The target was a bacterial NifU C-terminal domain-containing protein, from the NIF system of iron-sulfur cluster assembly, and the sequence used may be one domain of it. The binder was a 121-residue nanobody (VHH).

Target sequence: MELNQKVKKIIDGVRPAVQADGGDVELVDVNAQTGVVTVRLHGACVGCALADITVHAGLEQRLRKSIPEITAVKVTA

Starting nanobody: EVQLVESGGGLVQPGGSLRLSCAASGRTSIIEAIGWFRQAPGKGRELVASIDIDSGITYYPDSVEGRFTISRDNAKRMVYLQMNSLRAEDTAVYYCAARDKELGSFLYQYWGQGTQVTVSS

Modelled complex:
Amino acid sequence: MELNQKVKKIIDGVRPAVQADGGDVELVDVNAQTGVVTVRLHGACVGCALADITVHAGLEQRLRKSIPEITAVKVTA
Amino acid sequence: EVQLVESGGGLVQPGGSLRLSCAASGRTSIIEAIGWFRQAPGKGRELVASIDIDSGITYYPDSVEGRFTISRDNAKRMVYLQMNSLRAEDTAVYYCAARDKELGSFLYQYWGQGTQVTVSS
């Protein structure tokens, strides 16, 4: 399975929990050379202090645990 | 059904160090991650470190990167926060919190009562 598809599968799996919290997360890009995943946040999570928890302490940790090639997650506008 | 107790807070001079401890008890097998949060007067709670219990993968925000280190001792059911190069801005109540692997949320569901850290001359 390509790296982009692995990442998309994990992100799709977490979207229900993010949506229950009033937001959503969109996969924008997977850079296979750097391992950096770029996402966009929607709804209640945009610009809030909890974005850091959701993206870095949640999604990034799960991605890195599951996919060794992943190094970081960043958020784009 | 997870209980968390923080310890190790106190008064320390700028530039000093302090080590916080978080003791977990109860159904600790459900814990996916433990995080340290802090709350200064008049401000919201801020995540300062997180660790995935099984993998050891950590996260730190830029404000503490290079100064704070989270670690775990799974046999003792302990998580630690080593805080170095402390600044006045680090003064806050520090909370240990746990994220439940079975609830699907990225938010932290179990919280300790907090320990005061004061950085002052």

The site was helical. It included hydrophobic target residues such as V14, V18 and I53, the acidic D21, and a polar, largely basic stretch from Q61 to K65. Numbering is sequential along each chain and follows no antibody scheme.

Each step made one or more changes to the reference, meaning the best design so far, and was compared with it. All structures and outcomes came from computational prediction, and none was measured at the bench.

## Step 1: Y59R and L107I

Together, Y59R in CDR2 and L107I in CDR3 were predicted to be very harmful. In the starting design, binder Y59 rested against target H56, while binder L107 only grazed target D21, L50 and I53. The variant could not be placed on the target with confidence. Trading an aromatic ring for a positive charge near a basic helix may have been the problem, but neither change was tested alone. The starting design remained the reference.

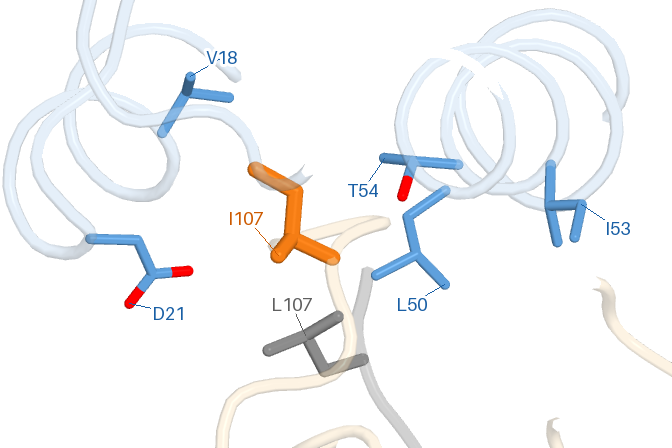
Binder L107I with target V18, D21, L50, I53 and T54, showing the old side chain in gray, the new one in orange and target residues in blue. The close-ups each come from a single predicted structure, whose polar contacts are dashed; the discussion ignores those that don't recur across predictions.

## Step 2: R99I

Predicted affinity rose sharply with R99I in CDR3. Binder R99 had made hydrogen bonds to target Q61 and the backbone of target A57, but it also held a positive charge close to target R62. The isoleucine made no consistent contact with the target, which suggested that relieving the repulsion was worth more than the hydrogen bonds.

Other packing adjusted as well. Binder framework residue F37 moved from target I53 to L50 and T54, binder Y59 picked up target I53, and binder F106 lost target T54. R99I was carried forward in the new reference.

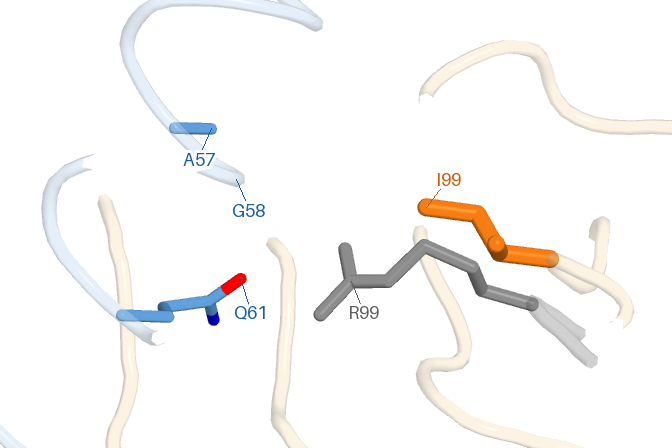
Binder R99I beside target A57, G58 and Q61.

## Step 3: A33F

The CDR1 change A33F was predicted to diminish binding greatly. The alanine had no regular partner on the target. The phenylalanine reached target Q61, but the nanobody shifted its pose. In the binder framework, F37 went back from target L50 and T54 to I53, and L47 lost its contact with that same I53. Binder E32 gained a salt bridge to target K65 and binder Y108 met target A57, which apparently did not compensate. In this background, the ring seemed to fit only by disturbing the rest of the interface, and it was not kept.

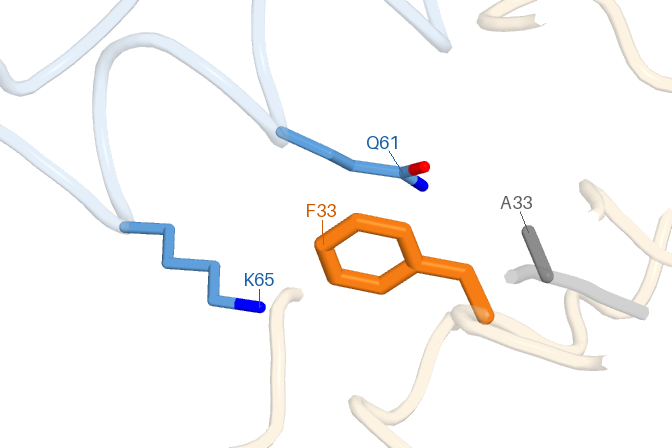
Binder A33F with target Q61 and K65.

## Step 4: F106G

With F106G in CDR3, predicted affinity fell steeply. Binder F106 had nestled among target V14, V18, V55, G58 and R62, with a backbone hydrogen bond to target D21. The glycine variant had no reliable pose and was dropped. Removing the ring probably left a largely hydrophobic patch uncovered, and glycine may also have loosened the loop.

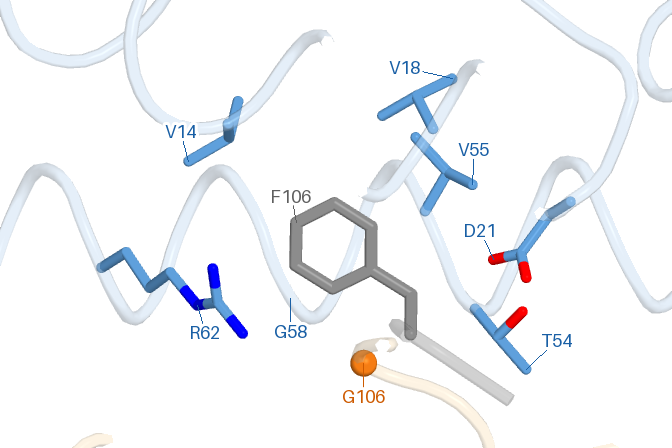
Binder F106G, overlaid on the reference pose, among target V14, V18, D21, T54, V55, G58 and R62.

## Step 5: S55D and Y59N

Pairing S55D with Y59N, both in CDR2, caused a large decrease in predicted affinity. Binder S55 had touched target K65. Binder Y59 had by now spread across target I53, H56, A57, E60 and Q61, with a hydrogen bond to H56. No well-defined complex emerged for the variant. Asparagine was probably too small and polar to cover the same surface as tyrosine, although the aspartate could have shared the blame. Both changes were discarded.

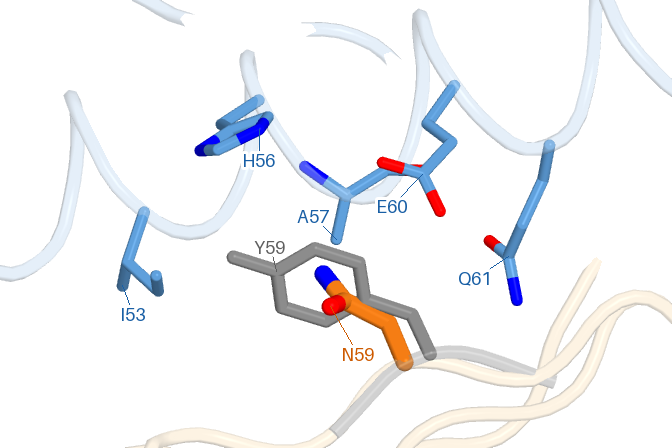
Binder Y59N, overlaid on the reference pose, with target I53, H56, A57, E60 and Q61.

## Step 6: G104L

G104L, in CDR3, was predicted to be strongly harmful. Binder G104 had only brushed target A17, yet with leucine there the nanobody's placement became uncertain. So faint a contact did not explain the loss. Glycine allows tight turns and takes up little room, and the loop may have needed either property to present nearby binder F106. The glycine stayed.

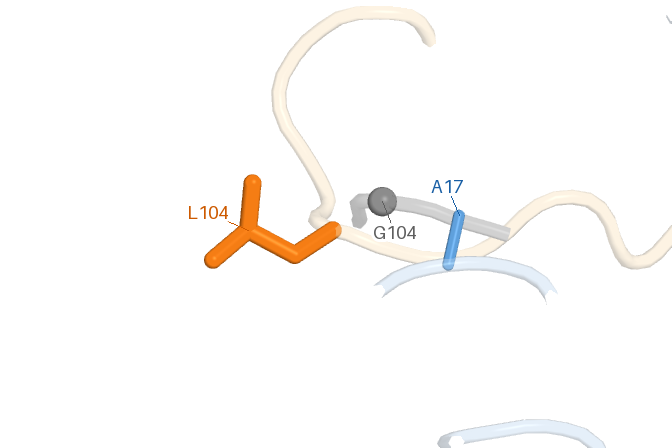
Binder G104L, overlaid on the reference pose, near target A17.

## Step 7: Y108R

Predicted affinity decreased greatly after the CDR3 change Y108R. The tyrosine had leaned on target T54, whereas the arginine found no lasting partner, and the pose moved. As in step 3, binder F37 exchanged target L50 and T54 for I53, and binder L47 came away from target I53. Binder D52 gained a backbone hydrogen bond with target Q61, and binder I99 reached target A57. The aromatic ring seemed to help hold the reference's framework packing in place, and Y108 was retained.

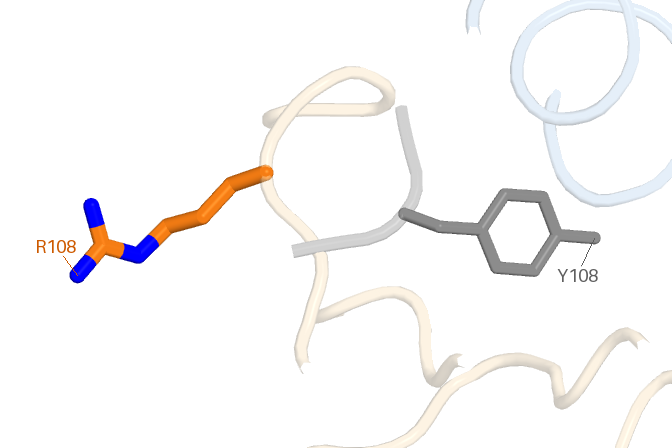
Binder Y108R, with the old binder overlaid on the new pose and no target residue near enough to draw.

## Step 8: I51Y

Introducing I51Y into CDR2 was predicted to diminish binding severely. Binder I51 had made only marginal contact with target Q61, and the tyrosine variant gave no trustworthy pose, so the contacts offered little explanation. This position usually faces the core of a nanobody, where a larger ring could have distorted CDR2. The reference was unchanged.

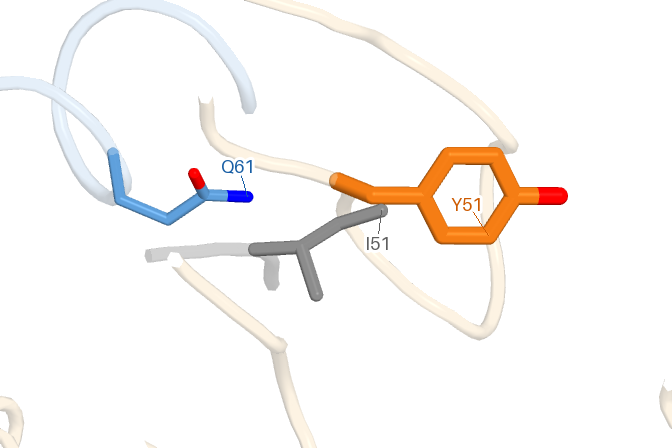
Binder I51Y near target Q61.

## Step 9: S105R

S105R in CDR3 brought a large fall in predicted affinity. Binder S105 had formed a hydrogen bond with target D21. Arginine can pair with aspartate in principle, but this variant did not settle into a clear binding arrangement. The long side chain may have been unable to fit where the short serine had reached, despite its complementary charge. The change was set aside.

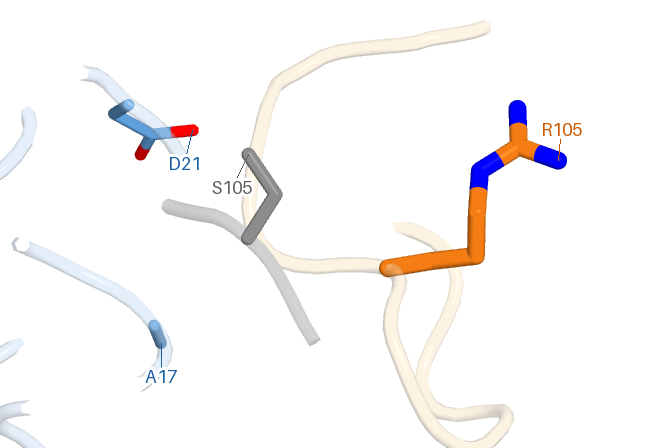
Binder S105R, overlaid on the reference pose, with target A17 and D21.

## Step 10: Y59W

The CDR2 change Y59W was predicted to boost binding. Tryptophan lay against the same target residues as tyrosine had, namely I53, H56, A57, E60 and Q61, while the hydrogen bond moved from target H56 to E60. The broader ring plausibly covered this helical face more fully. That reading also fitted the losses with arginine and asparagine here, though each had come with another change. Y59W joined R99I in the reference.

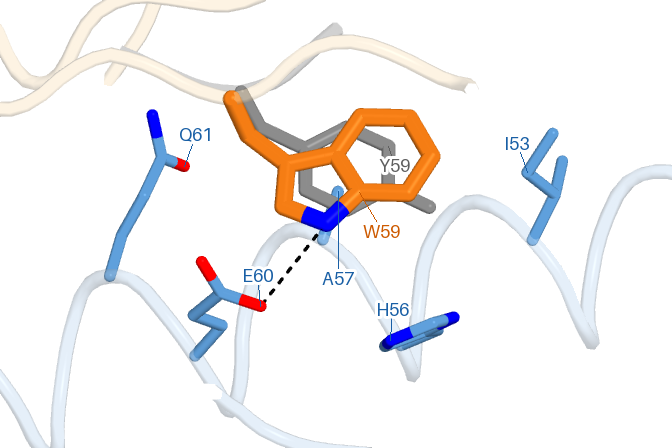
Binder Y59W against target I53, H56, A57, E60 and Q61.

## Step 11: E32D

E32D in CDR1 was predicted to be harmless, leaving the design about level with the reference. Binder E32 had formed a salt bridge with target R62, which the shorter aspartate scarcely reached. The bridge itself therefore seemed dispensable, at least while a negative charge remained nearby. With no gain from the change, the reference kept E32.

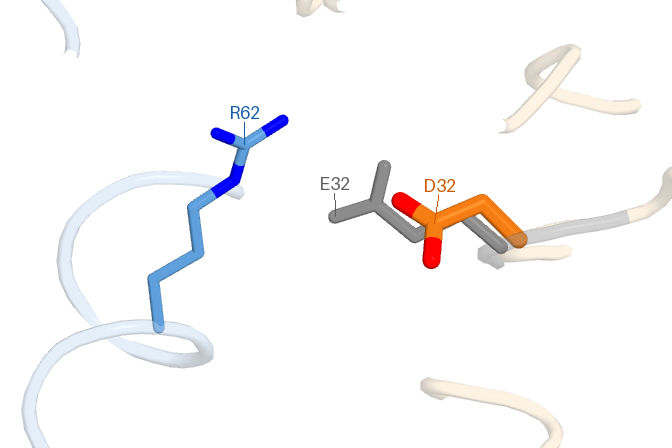
Binder E32D beside target R62.

## Step 12: I57A

Predicted affinity fell a long way with I57A in CDR2. Binder I57 had lain along target Q61, R64 and K65 and shared a backbone hydrogen bond with Q61. The alanine variant could not be positioned reliably. Those target side chains have polar tips but nonpolar stems, and isoleucine probably gave them a packing surface that alanine was too small to supply. The change was rejected.

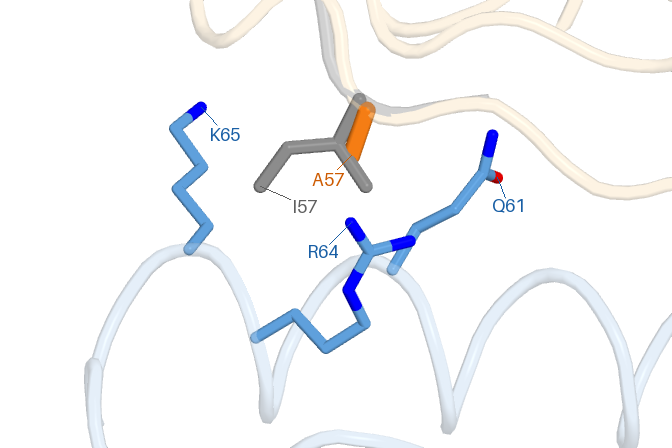
Binder I57A, overlaid on the reference pose, with target Q61, R64 and K65.

## Step 13: S55E and F106V

The combination of S55E in CDR2 and F106V in CDR3 was predicted to be highly harmful. Binder S55 had sat against target K65, but the glutamate hardly touched it, despite the opposite charge. At binder position 106, valine kept target V14, G58 and L59 but lost V18, V55 and R62. Binder F37 also lost target L50. The thinner packing agreed with step 4 in suggesting a need for a large side chain at 106, but the effects of the two changes could not be separated. Neither was kept.

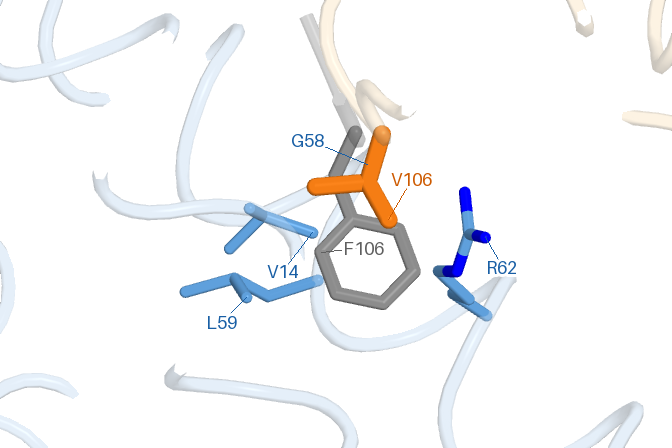
Binder F106V, with the old binder overlaid on the new pose, among target V14, G58, L59 and R62.

## Step 14: S55T

On its own, S55T in CDR2 was predicted to diminish binding sharply. Serine and threonine both rested against target K65, so the contacts did not account for the difference. The branched threonine may have strained the CDR2 turn. A need for a very small residue would also fit the aspartate and glutamate variants, although only this step isolated the position. Serine stayed in the reference.

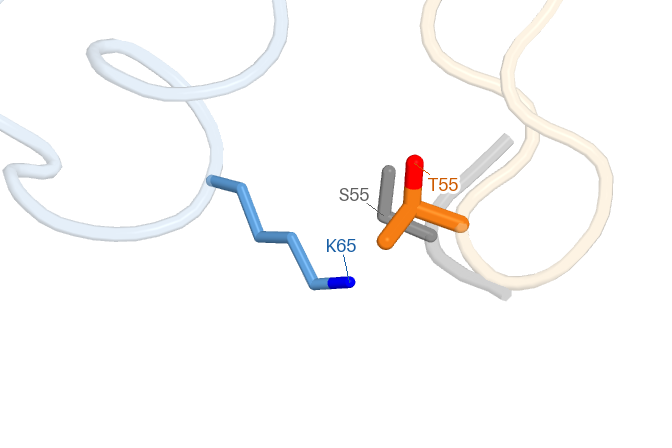
Binder S55T beside target K65.

## Step 15: E32R

A steep decrease in predicted affinity followed E32R in CDR1. The glutamate had been paired with target R62, and the arginine variant yielded no convincing pose. Because aspartate had given up the same salt bridge at no evident cost, the likelier cause was the arrival of a bulky positive side chain next to target R62. This echoed step 2, where such a charge had been removed. E32R was not adopted.

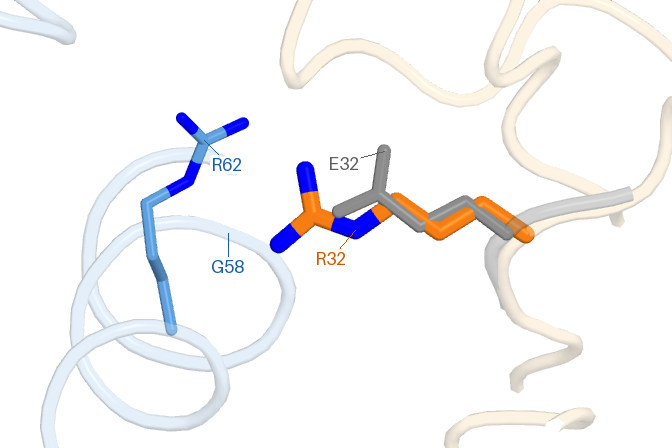
Binder E32R with target G58 and R62.

## Step 16: A33F and L107R

When A33F in CDR1 was combined with L107R in CDR3, predicted affinity increased. Where binder A33 had lacked a steady contact, F33 lay against target G58, Q61 and R62. Binder R107 kept the leucine's packing against target D21 and added a salt bridge to it, a natural match for an acidic residue. Binder S105 also gained a backbone hydrogen bond with target R62, and binder F106 regained target T54.

A33F alone had been predicted to be very harmful in step 3, before Y59W was present. Binder R107, W59 or both may have helped the interface accommodate the ring. L107R was never tried alone, so the gain could only be credited to the pair, and both changes entered the reference.

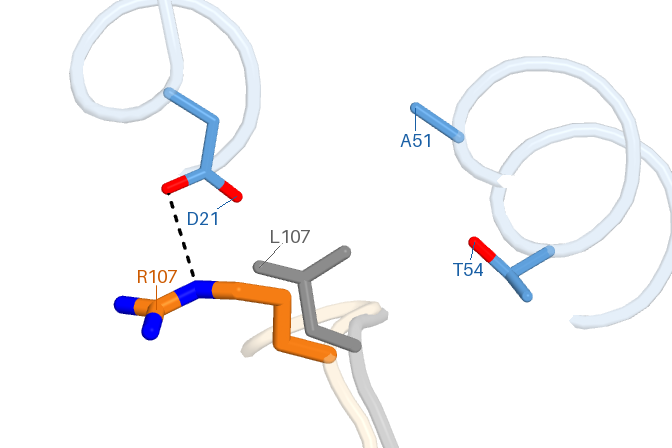
Binder L107R with target D21, A51 and T54.

## The resulting design

The best design overall came from step 16 and carried A33F, Y59W, R99I and L107R. Its interface was modelled with confidence, and its predicted affinity was far above that of the starting nanobody.

Final sequence: EVQLVESGGGLVQPGGSLRLSCAASGRTSIIEFIGWFRQAPGKGRELVASIDIDSGITWYPDSVEGRFTISRDNAKRMVYLQMNSLRAEDTAVYYCAAIDKELGSFRYQYWGQGTQVTVSS

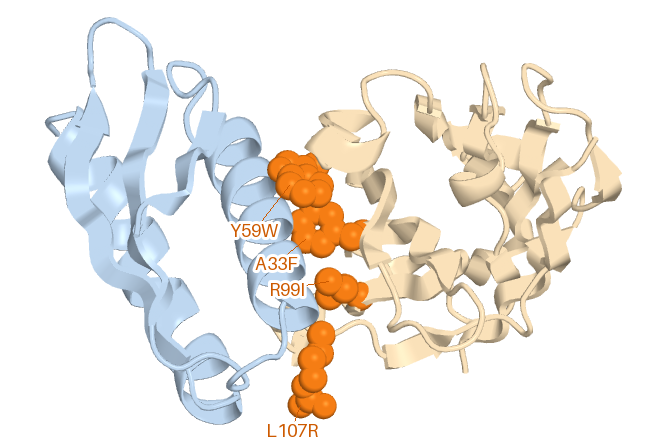
The whole final complex, with the target in pale blue, the binder in pale orange and the side chains that differ from the start as orange spheres.

## What the predictions favored

The predictions favored large aromatic side chains on the target's helical faces. Binder F106 covered the patch around target V14, V18, V55 and L59, and binder position 59 lay along target I53 to Q61, where tryptophan did better than tyrosine. Binder Y108 and framework residues F37, R45 and L47 covered target L50, I53 and T54, while binder I57 supplied hydrophobic bulk against target Q61, R64 and K65.

The favored charges followed the local surface. Binder D52 and D54, which were never varied, paired with target K65. Near target R62, either acidic residue served at binder position 32, and neutral isoleucine was much preferred to arginine at 99. Binder R107, facing target D21, was favored together with binder F33, with neither shown to help alone.

The predictions argued against placing positive charge near target R62, shrinking binder I57 or F106, and replacing binder Y108 with arginine. They also disfavored the larger side chains tried at binder I51, S55, G104 and S105, where modest contact with the target did not mean there was room to grow.